The target is protein E6 from human papillomavirus 17: MDRPKPQTVRELADTLCIPLVDILLPCRFCNRFLAYIELVAFDLKGLQLIWTEEDFVFACCSSCAYATAQYEFSKFYEQSVSGRELEEIEHKPIGEIPIRCKFCLKKLDLLEKLDTCYRHQQFHKVRRNWKGLCRHCGSIG

The starting binder is a nanobody (VHH): QLQLVESGGGLVQAGGSMRLSCAASRNIGLYYMGWHRQAPGKQRELVAKITILKPDYADSVKGRFTISRDNTKNTVYLQMNSLKVEDTAVYYCAARDYRDSAPYWGQGTQVTVSS

This is the structural model for those sequences.
């Protein structure tokens, strides 16, 4: 309550003094435990743990992340803009604007943001958040 | 299935101390762990619980009892100090997570405090 709650799987493992391979961390949406590779991927994607008011903790499995991203996009899409337009709207350089992949919710790094701009692709406003395309989901086509 | 085995109970004089242990059959780091007790003729009552982040105690034991966990040993402890005759009960270890509506229970360990 007074201390910040862990937001990554690595932070949680450290707090609990448990090796990552022993973590039984459920998905918030389907209650399935995340496999080891999903735990590693969760942190690599920059996703944040979900804490309930009763201090239970959840992650999001890959399937539910994709499903959530698709639902969010279909339901709450607002507009698509270029990188230049995005910087004008937010009054910030693109490297300082939080952007997540529209398919897998991975937090985009600077190179992914710049590649989107270089390729003249657009960013999408979805429920007060910006979405783009990560290198993995972009390479699938 | 999660299995819980309590140990450490017995007879102790009032004012004394006792430490209970609860060994779990698998990793308990993401469980709420707790100790309950049931005195003869009374309802089972919560004594102490420890969430993923912090402990919480019944008013009747605050300052006298300390719950702790060692996730590397899959074990939860209850350190009981300044014991009183009214602490006499069967003490049960319990485990709960968000997905389960009913807790897992141990078999209990008897604690008897003599005057």
């Amino acid at each position: 309550m007074d201390r910040p709650k862990p937001q990554t799987v690595r932070e949680l493992a450290d707090t609990l003094c448990i090796p990552l391979v022993d973590i039984l961390l459920p998905c918030r949406f389907c209650n399935r435990f995340l496999a080891y590779i999903e735990l590693v991927a969760f942190d690599l994607k920059g996703l944040q743990l979900i804490w309930t008011e009763e201090d239970f903790v959840f992650a999001c499995c890959s399937s539910c992340a994709y499903a959530t991203a698709q639902y969010e996009f279909s339901k709450f899409y607002e507009q698509s803009v270029s990188g230049r337009e995005l910087e004008e709207i937010e009054h910030k350089p693109i490297g300082e604007i939080p952007i997540r992949c529209k398919f897998c919710l991975k937090k985009l790094d600077l190179l992914e943001k710049l590649d989107t701009c270089y390729r003249h692709q657009q960013f999408h406003k979805v429920r007060r958040n910006w979405k783009g395309l990560c290198r993995h989901c972009g390479s699938i086509g | 299935q999660l299995q819980l085995v309590e140990s450490g109970g017995g007879l102790v004089q009032a004012g004394g101390s006792m430490r209970l242990s609860c060994a779990a059959s698998r990793n308990i780091g993401l469980y709420y762990m707790g100790w309950h007790r049931q005195a003869p003729g009374k309802q089972r009552e919560l004594v102490a619980k420890i969430t993923i982040l912090k402990p919480d105690y019944a008013d009747s034991v605050k300052g006298r009892f300390t719950i702790s966990r060692d996730n590397t040993k899959n074990t939860v402890y209850l350190q009981m100090n300044s014991l009183k005759v009214e602490d006499t009960a069967v003490y049960y270890c319990a485990a709960r997570d968000y997905r389960d509506s009913a807790p897992y229970w141990g078999q209990g360990t008897q604690v008897t405090v003599s005057s």

Residues are numbered sequentially along each chain, not by an antibody scheme. Every structure and binding effect described here is computed rather than measured.

The site on E6 is largely hydrophobic. In the starting nanobody, CDR1 residue Leu30 lies against target Leu16, Leu24 and Leu25. In CDR2, Ile52 meets target Leu16, Trp51 and Val57, while Leu53 reaches target Lys5, Pro6 and Trp51. Binder Tyr32, Arg96 and Tyr98 gather around target Phe56, and framework Asn71 hydrogen-bonds to the backbone of target Leu16.

## Mutant 1: L30W

Here L30W is examined, and predicted binding is diminished. Binder Leu30 sits among the target's leucines, but with tryptophan the nanobody cannot be placed reliably. The rigid indole may be too bulky for this spot. Leucine stays.

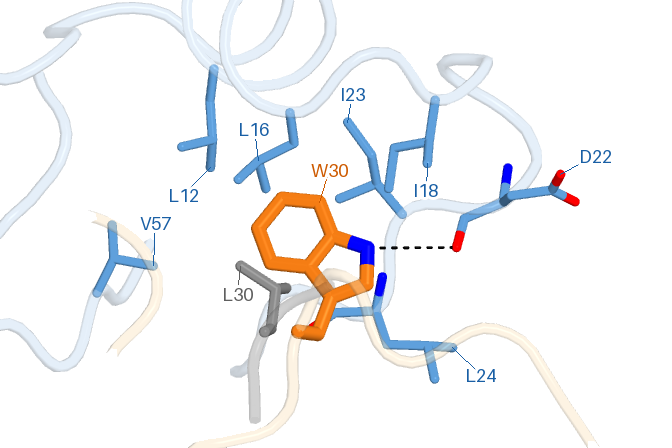
L30W near target Leu12, Leu16 and Leu24, with the old side chain gray, the new one orange and target residues blue. Here and below, any dashes link polar atoms that lie close in one sampled model; the text goes by what most predictions agree on, which may be fewer bonds.

## Mutant 2: G29L

The predicted binding outlook for G29L is neutral. Gly29 in CDR1 only grazes target Leu16 and Ile18. Leucine offers more hydrophobic surface, but the model is too uncertain to show whether it is used. The mutation is not kept.

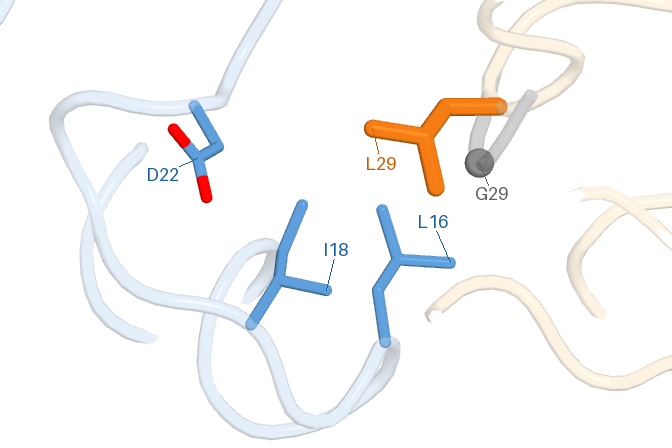
G29L beside target Leu16, Ile18 and Asp22.

## Mutant 3: Y32N and R96I

Together, Y32N and R96I are expected to leave the nanobody binding far more tightly. In CDR1, Asn32 keeps the tyrosine's contact with target Phe56 and adds a hydrogen bond to the backbone of target Glu54. In CDR3, Ile96 only brushes the Phe56 ring that Arg96 rested against.

A short amide suits an accessible backbone, and removing a charge beside a hydrophobic patch may also help, but the two effects cannot be separated. This mutant becomes the best design so far.

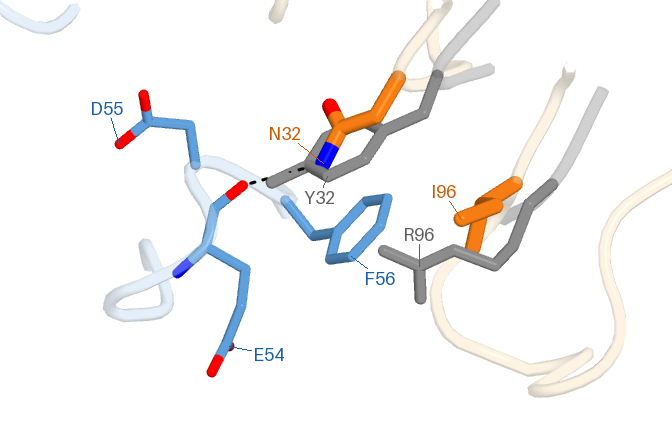
Y32N and R96I with target Glu54, Asp55 and Phe56.

## Mutant 4: L53S

With L53S, predicted binding is greatly diminished. In the best design so far, Leu53 lies against target Lys5, Trp51 and Asp55. Serine trades that packing for hydrogen bonds to target Arg3 and Asp55. Meanwhile, binder Lys54 loses its salt bridge to Asp55 and ends up near the like charge of Arg3. The new bonds apparently cannot repay these costs, and leucine stays.

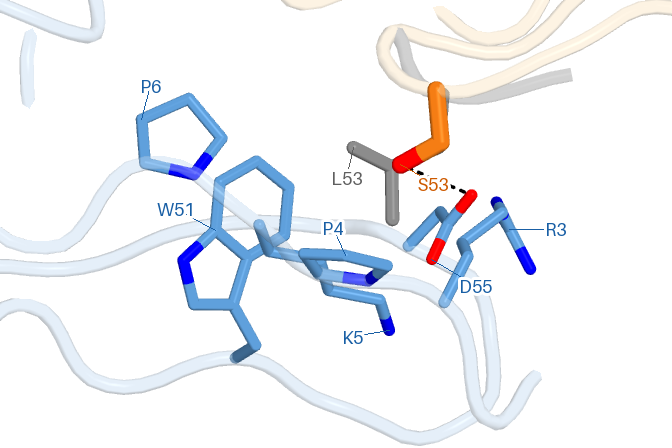
L53S among target Arg3, Lys5, Trp51 and Asp55.

## Mutant 5: Y98P

For Y98P, the computed outlook is neutral. Tyr98 in CDR3 touches target Phe56 and Phe58, whereas proline reaches only Phe56. Gains elsewhere, including a hydrogen bond from binder Asn27 to the backbone of target Asp22, may offset the lost aromatic contact. Tyrosine is retained.

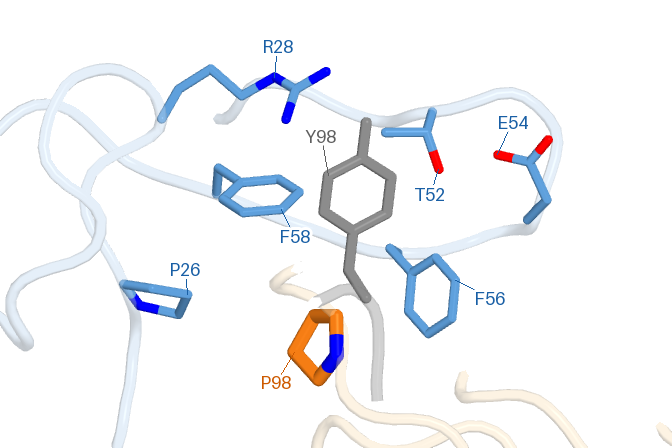
Y98P near target Pro26, Phe56 and Phe58.

## Mutant 6: I52W

I52W is predicted to leave the nanobody binding less tightly. Binder Ile52 rests on target Leu16 and Trp51, and tryptophan spreads further, onto target Pro6, Leu12, Thr15 and Asp55. However, binder Thr51 loses its hydrogen bond to Asp55. The large ring seems to gain contacts at its neighbour's expense, and it is dropped.

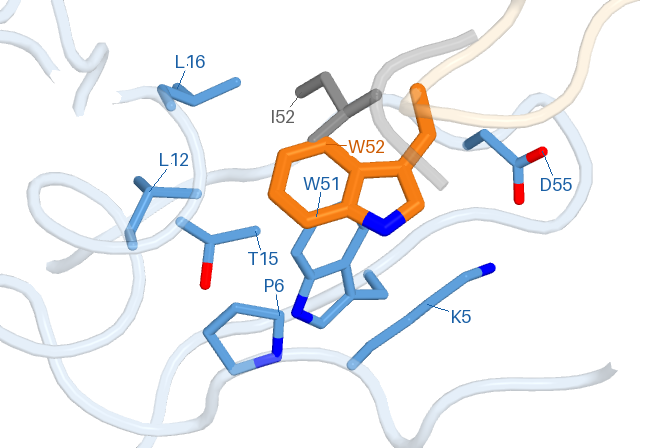
I52W among target Pro6, Leu12, Leu16, Trp51 and Asp55.

## Mutant 7: L53R

Here the mutation is L53R, and modelled binding is essentially unaffected. Arginine's long chain preserves leucine's packing, hydrogen-bonds to the backbone of target Arg3 and forms a salt bridge with target Asp55. But its charge lies near target Lys5, and binder Lys54 switches its salt bridge from Asp55 to target Asp2. Gains and costs plausibly cancel, and leucine remains.

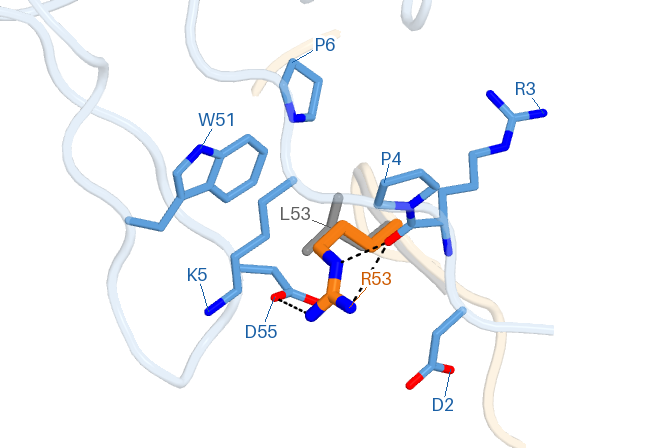
L53R with target Asp2, Arg3, Lys5, Trp51 and Asp55.

## Mutant 8: L53G

The predicted outlook for L53G is strongly negative. With no side chain, glycine gives up leucine's packing on target Lys5 and Trp51 and only skims target Met1 and Asp55. Binder Lys54 also loses its salt bridge. Lost packing and a floppier loop could both contribute, and the mutation is discarded.

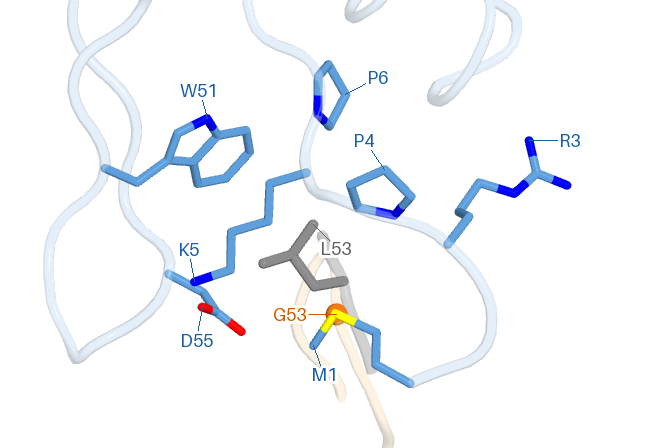
L53G near target Met1, Lys5, Trp51 and Asp55.

## Mutant 9: P55T

P55T is expected to tighten binding. Pro55 in CDR2 has no lasting contact with E6, and threonine hardly reaches target Met1. The benefit may be indirect: binder Leu53 gains a backbone-to-backbone hydrogen bond with target Arg3, perhaps because removing proline's ring lets the loop adjust. P55T joins the best design so far.

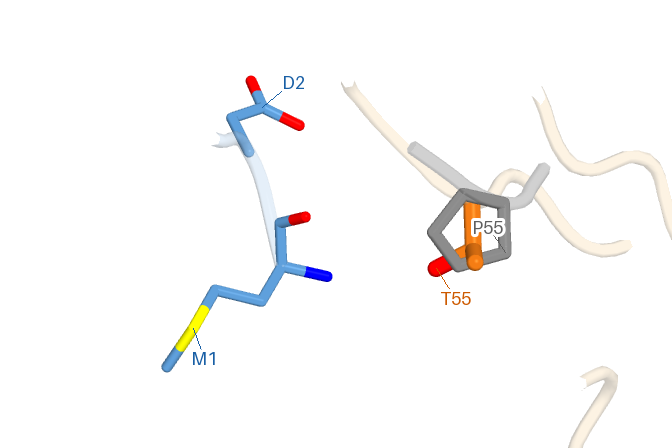
P55T beside target Met1 and Asp2.

## Mutant 10: G29A

Next comes G29A, which enhances predicted binding. Where glycine only grazed the surface, alanine's methyl group settles on target Leu16. Binder Asn27 gains a hydrogen bond to the backbone of target Asp22 and a contact with target Leu24, while binder Leu30 reaches target Val57. Alanine may both fill a small gap and steady CDR1. It is carried forward.

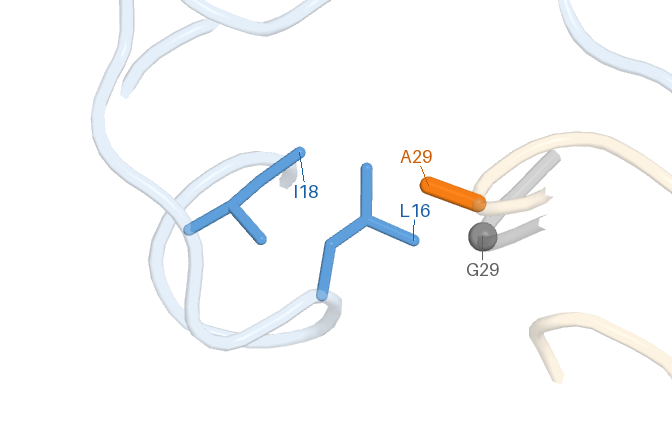
G29A beside target Leu16 and Ile18.

## Mutant 11: A29V

The computed outlook for A29V is neutral. Valine keeps alanine's contact with target Leu16 and adds target Ile18, but binder Asn27 loses its hydrogen bond to target Asp22. Extra hydrophobic bulk seems to bring no net benefit, so alanine stays.

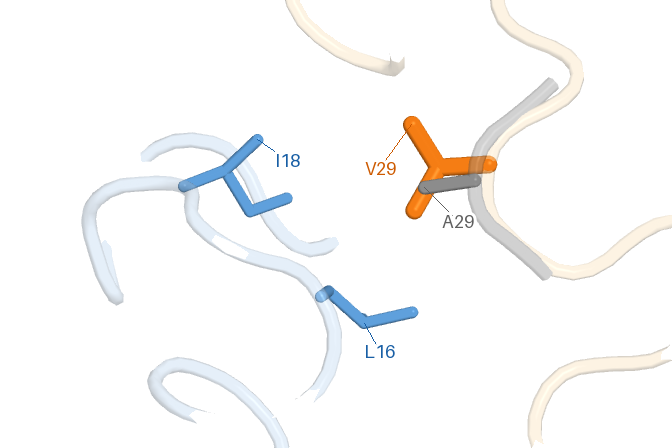
A29V beside target Leu16 and Ile18.

## Mutant 12: L53G

Made now alongside binder Thr55 and Ala29, L53G is predicted to loosen binding. Glycine loses leucine's packing on target Lys5, Trp51 and Asp55, as well as the backbone bond to target Arg3. Binder Lys54 again loses its salt bridge. Glycine could in principle make that backbone bond, so a side chain here probably helps position the main chain. Leucine is kept.

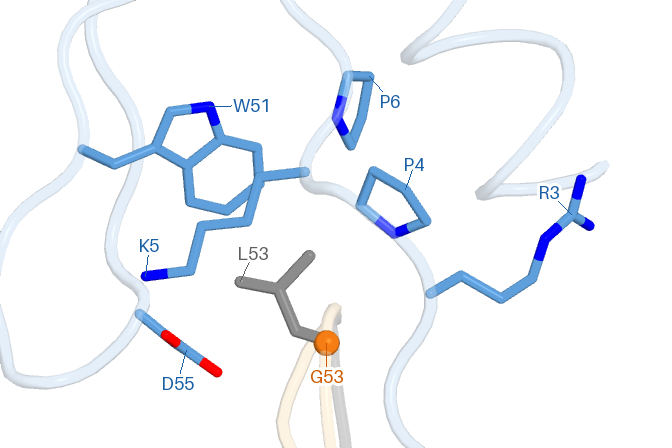
L53G among target Arg3, Lys5, Trp51 and Asp55.

## Mutant 13: D97S

Here D97S is examined, and predicted binding is about the same. Both aspartate and serine at this CDR3 position make only glancing contact with target Phe56. Binder Arg99 gains a hydrogen bond to the backbone of target Asn31, while binder Lys54 loses its bridge to target Asp55, so losing that bridge need not be decisive. The mutation is not adopted.

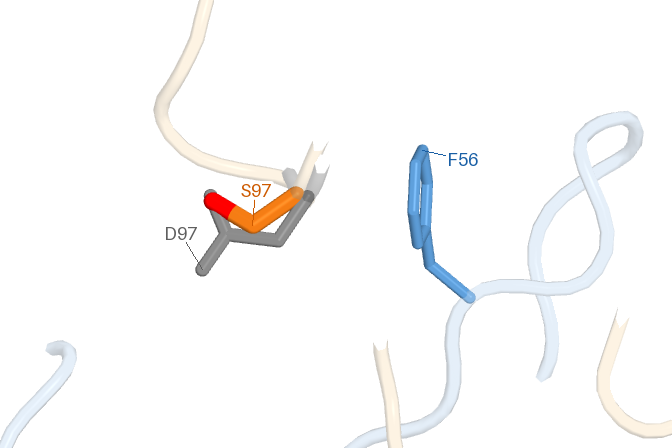
D97S beside target Phe56.

## Mutant 14: I52L

For I52L, the modelled outlook is negative. Leucine touches target Leu16 and Trp51 just as isoleucine does, so its own contacts do not explain the result. Elsewhere, binder Asn27, Ala29 and Lys54 lose interactions with target Asp22, Leu16 and Asp55, respectively. Moving the side chain's branch point may change how the nanobody sits. Isoleucine stays.

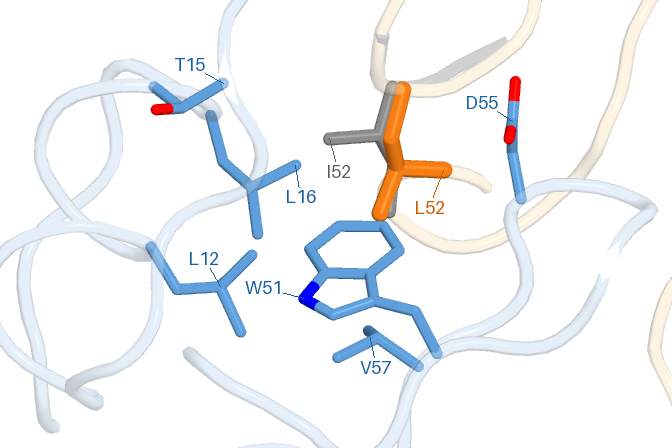
I52L among target Leu12, Leu16, Trp51 and Val57.

## Mutant 15: Y98W

Y98W is expected to leave the nanobody binding about as tightly. Tryptophan keeps tyrosine's contacts with target Pro26, Phe56 and Phe58 and adds target Asn31, while binder Asn27 slips off target Leu24. This patch appears to accept a larger ring without rewarding it, and tyrosine remains.

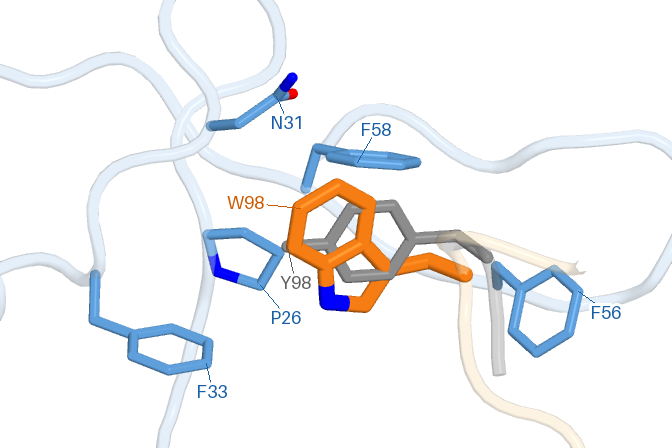
Y98W with target Pro26, Asn31, Phe56 and Phe58.

## Mutant 16: T51Y and T55L

T51Y and T55L are examined together, and predicted binding is diminished. Binder Tyr51 still touches target Asp55 but lacks threonine's hydrogen bond to it, and binder Leu55 finds no steady partner. Binder Ile52 gains a backbone bond to that aspartate but leaves target Leu16, and binder Leu53 loses its bond to target Arg3. CDR2 seems to shift, though neither mutation can be blamed alone. Both threonines stay.

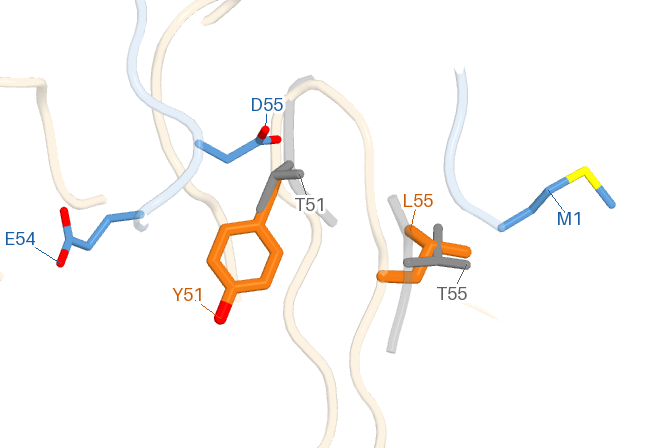
T51Y and T55L near target Met1, Glu54 and Asp55.

## Mutant 17: N32L

The predicted outlook for N32L is negative. Leucine is close to asparagine in size and still meets target Phe56, but its side chain cannot hydrogen-bond to the backbone of target Glu54. Binder Asp100 also comes near that glutamate's like charge. This suggests that the amide matters beyond simply filling space, and asparagine is retained.

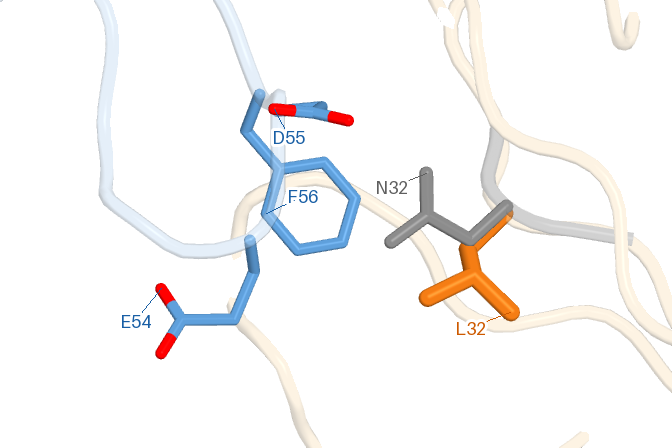
N32L with target Glu54, Asp55 and Phe56.

## Mutant 18: L53N

L53N is computed to leave binding about as tight. Asparagine gives up leucine's packing on target Lys5, Trp51 and Asp55, but lies against target Arg3, keeping the backbone bond and adding another hydrogen bond there. Binder Lys54 keeps its salt bridge. Polar contacts can apparently stand in for packing when the neighbouring interactions survive. With no clear gain, leucine stays.

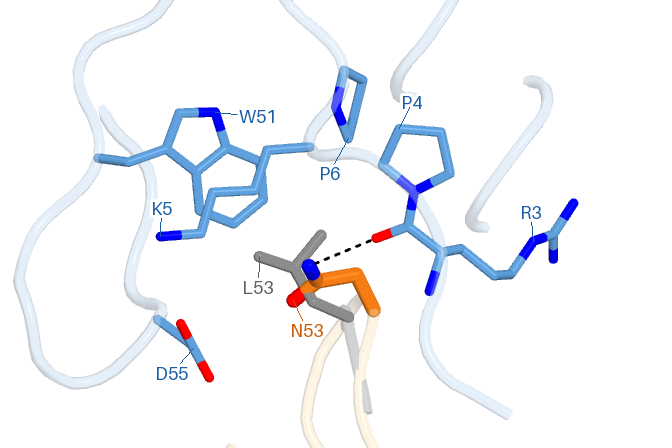
L53N among target Arg3, Lys5, Trp51 and Asp55.

## Mutant 19: I52R

With I52R, predicted binding is greatly diminished. Isoleucine sits against the hydrophobic target residues Leu16 and Trp51, where burying a long, charged arginine is probably costly. The mutant yields no trustworthy bound structure to confirm this, and it is discarded.

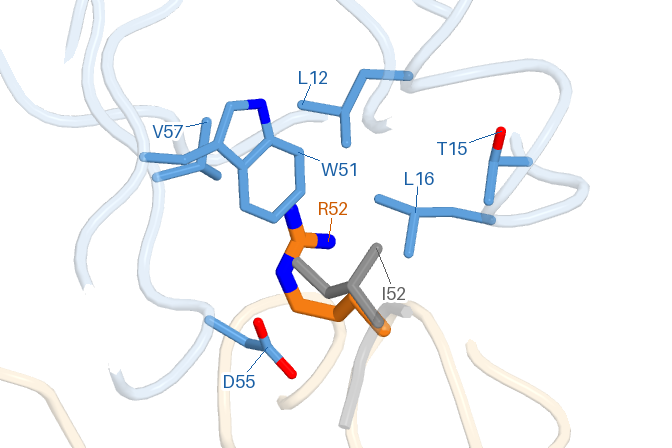
I52R among target Leu12, Leu16, Trp51 and Val57.

## The resulting design

The best design overall carries G29A, Y32N, P55T and R96I: QLQLVESGGGLVQAGGSMRLSCAASRNIALYNMGWHRQAPGKQRELVAKITILKTDYADSVKGRFTISRDNTKNTVYLQMNSLKVEDTAVYYCAAIDYRDSAPYWGQGTQVTVSS

It is predicted to bind far better than the starting nanobody, and its interface is modelled with confidence.

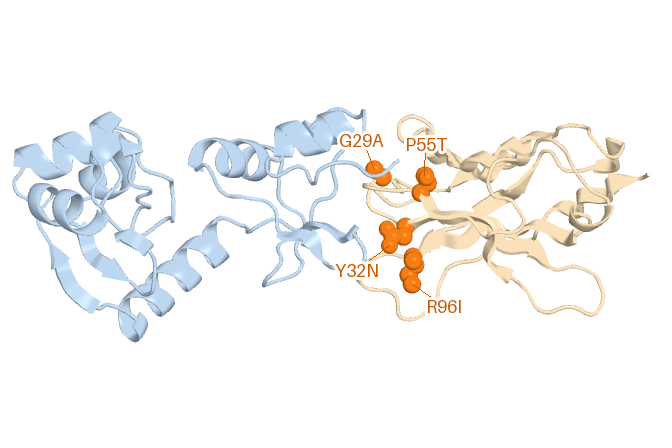
The final complex, with E6 pale blue, the nanobody pale orange and side chains that differ from the start as orange spheres.

## What E6 wants from a binder

Around target Leu16 and Trp51, the predictions favor aliphatic side chains of modest size. Binder position 52 is demanding, with isoleucine preferred over tryptophan, arginine and even leucine. Position 30 does better with leucine than tryptophan, and at position 29 alanine is enough.

Around target Glu54, Asp55 and the N-terminus, they favor well-placed polar partners: binder Asn32 for the Glu54 backbone, and binder Thr51 and Lys54 for Asp55, although the latter two are never mutated alone. Binder position 53 accepts leucine, arginine or asparagine, and threonine is preferred to proline at 55. Over target Phe56 and Phe58, binder Tyr98 supplies packing but can give way to tryptophan or proline.

The predictions argue against tryptophan at binder positions 30 and 52, a positive charge at 52, glycine or serine at 53, and exchanging the amide at 32 for leucine. They favor side chains that fit while leaving their neighbours' hydrogen bonds in place over those that merely touch more of E6.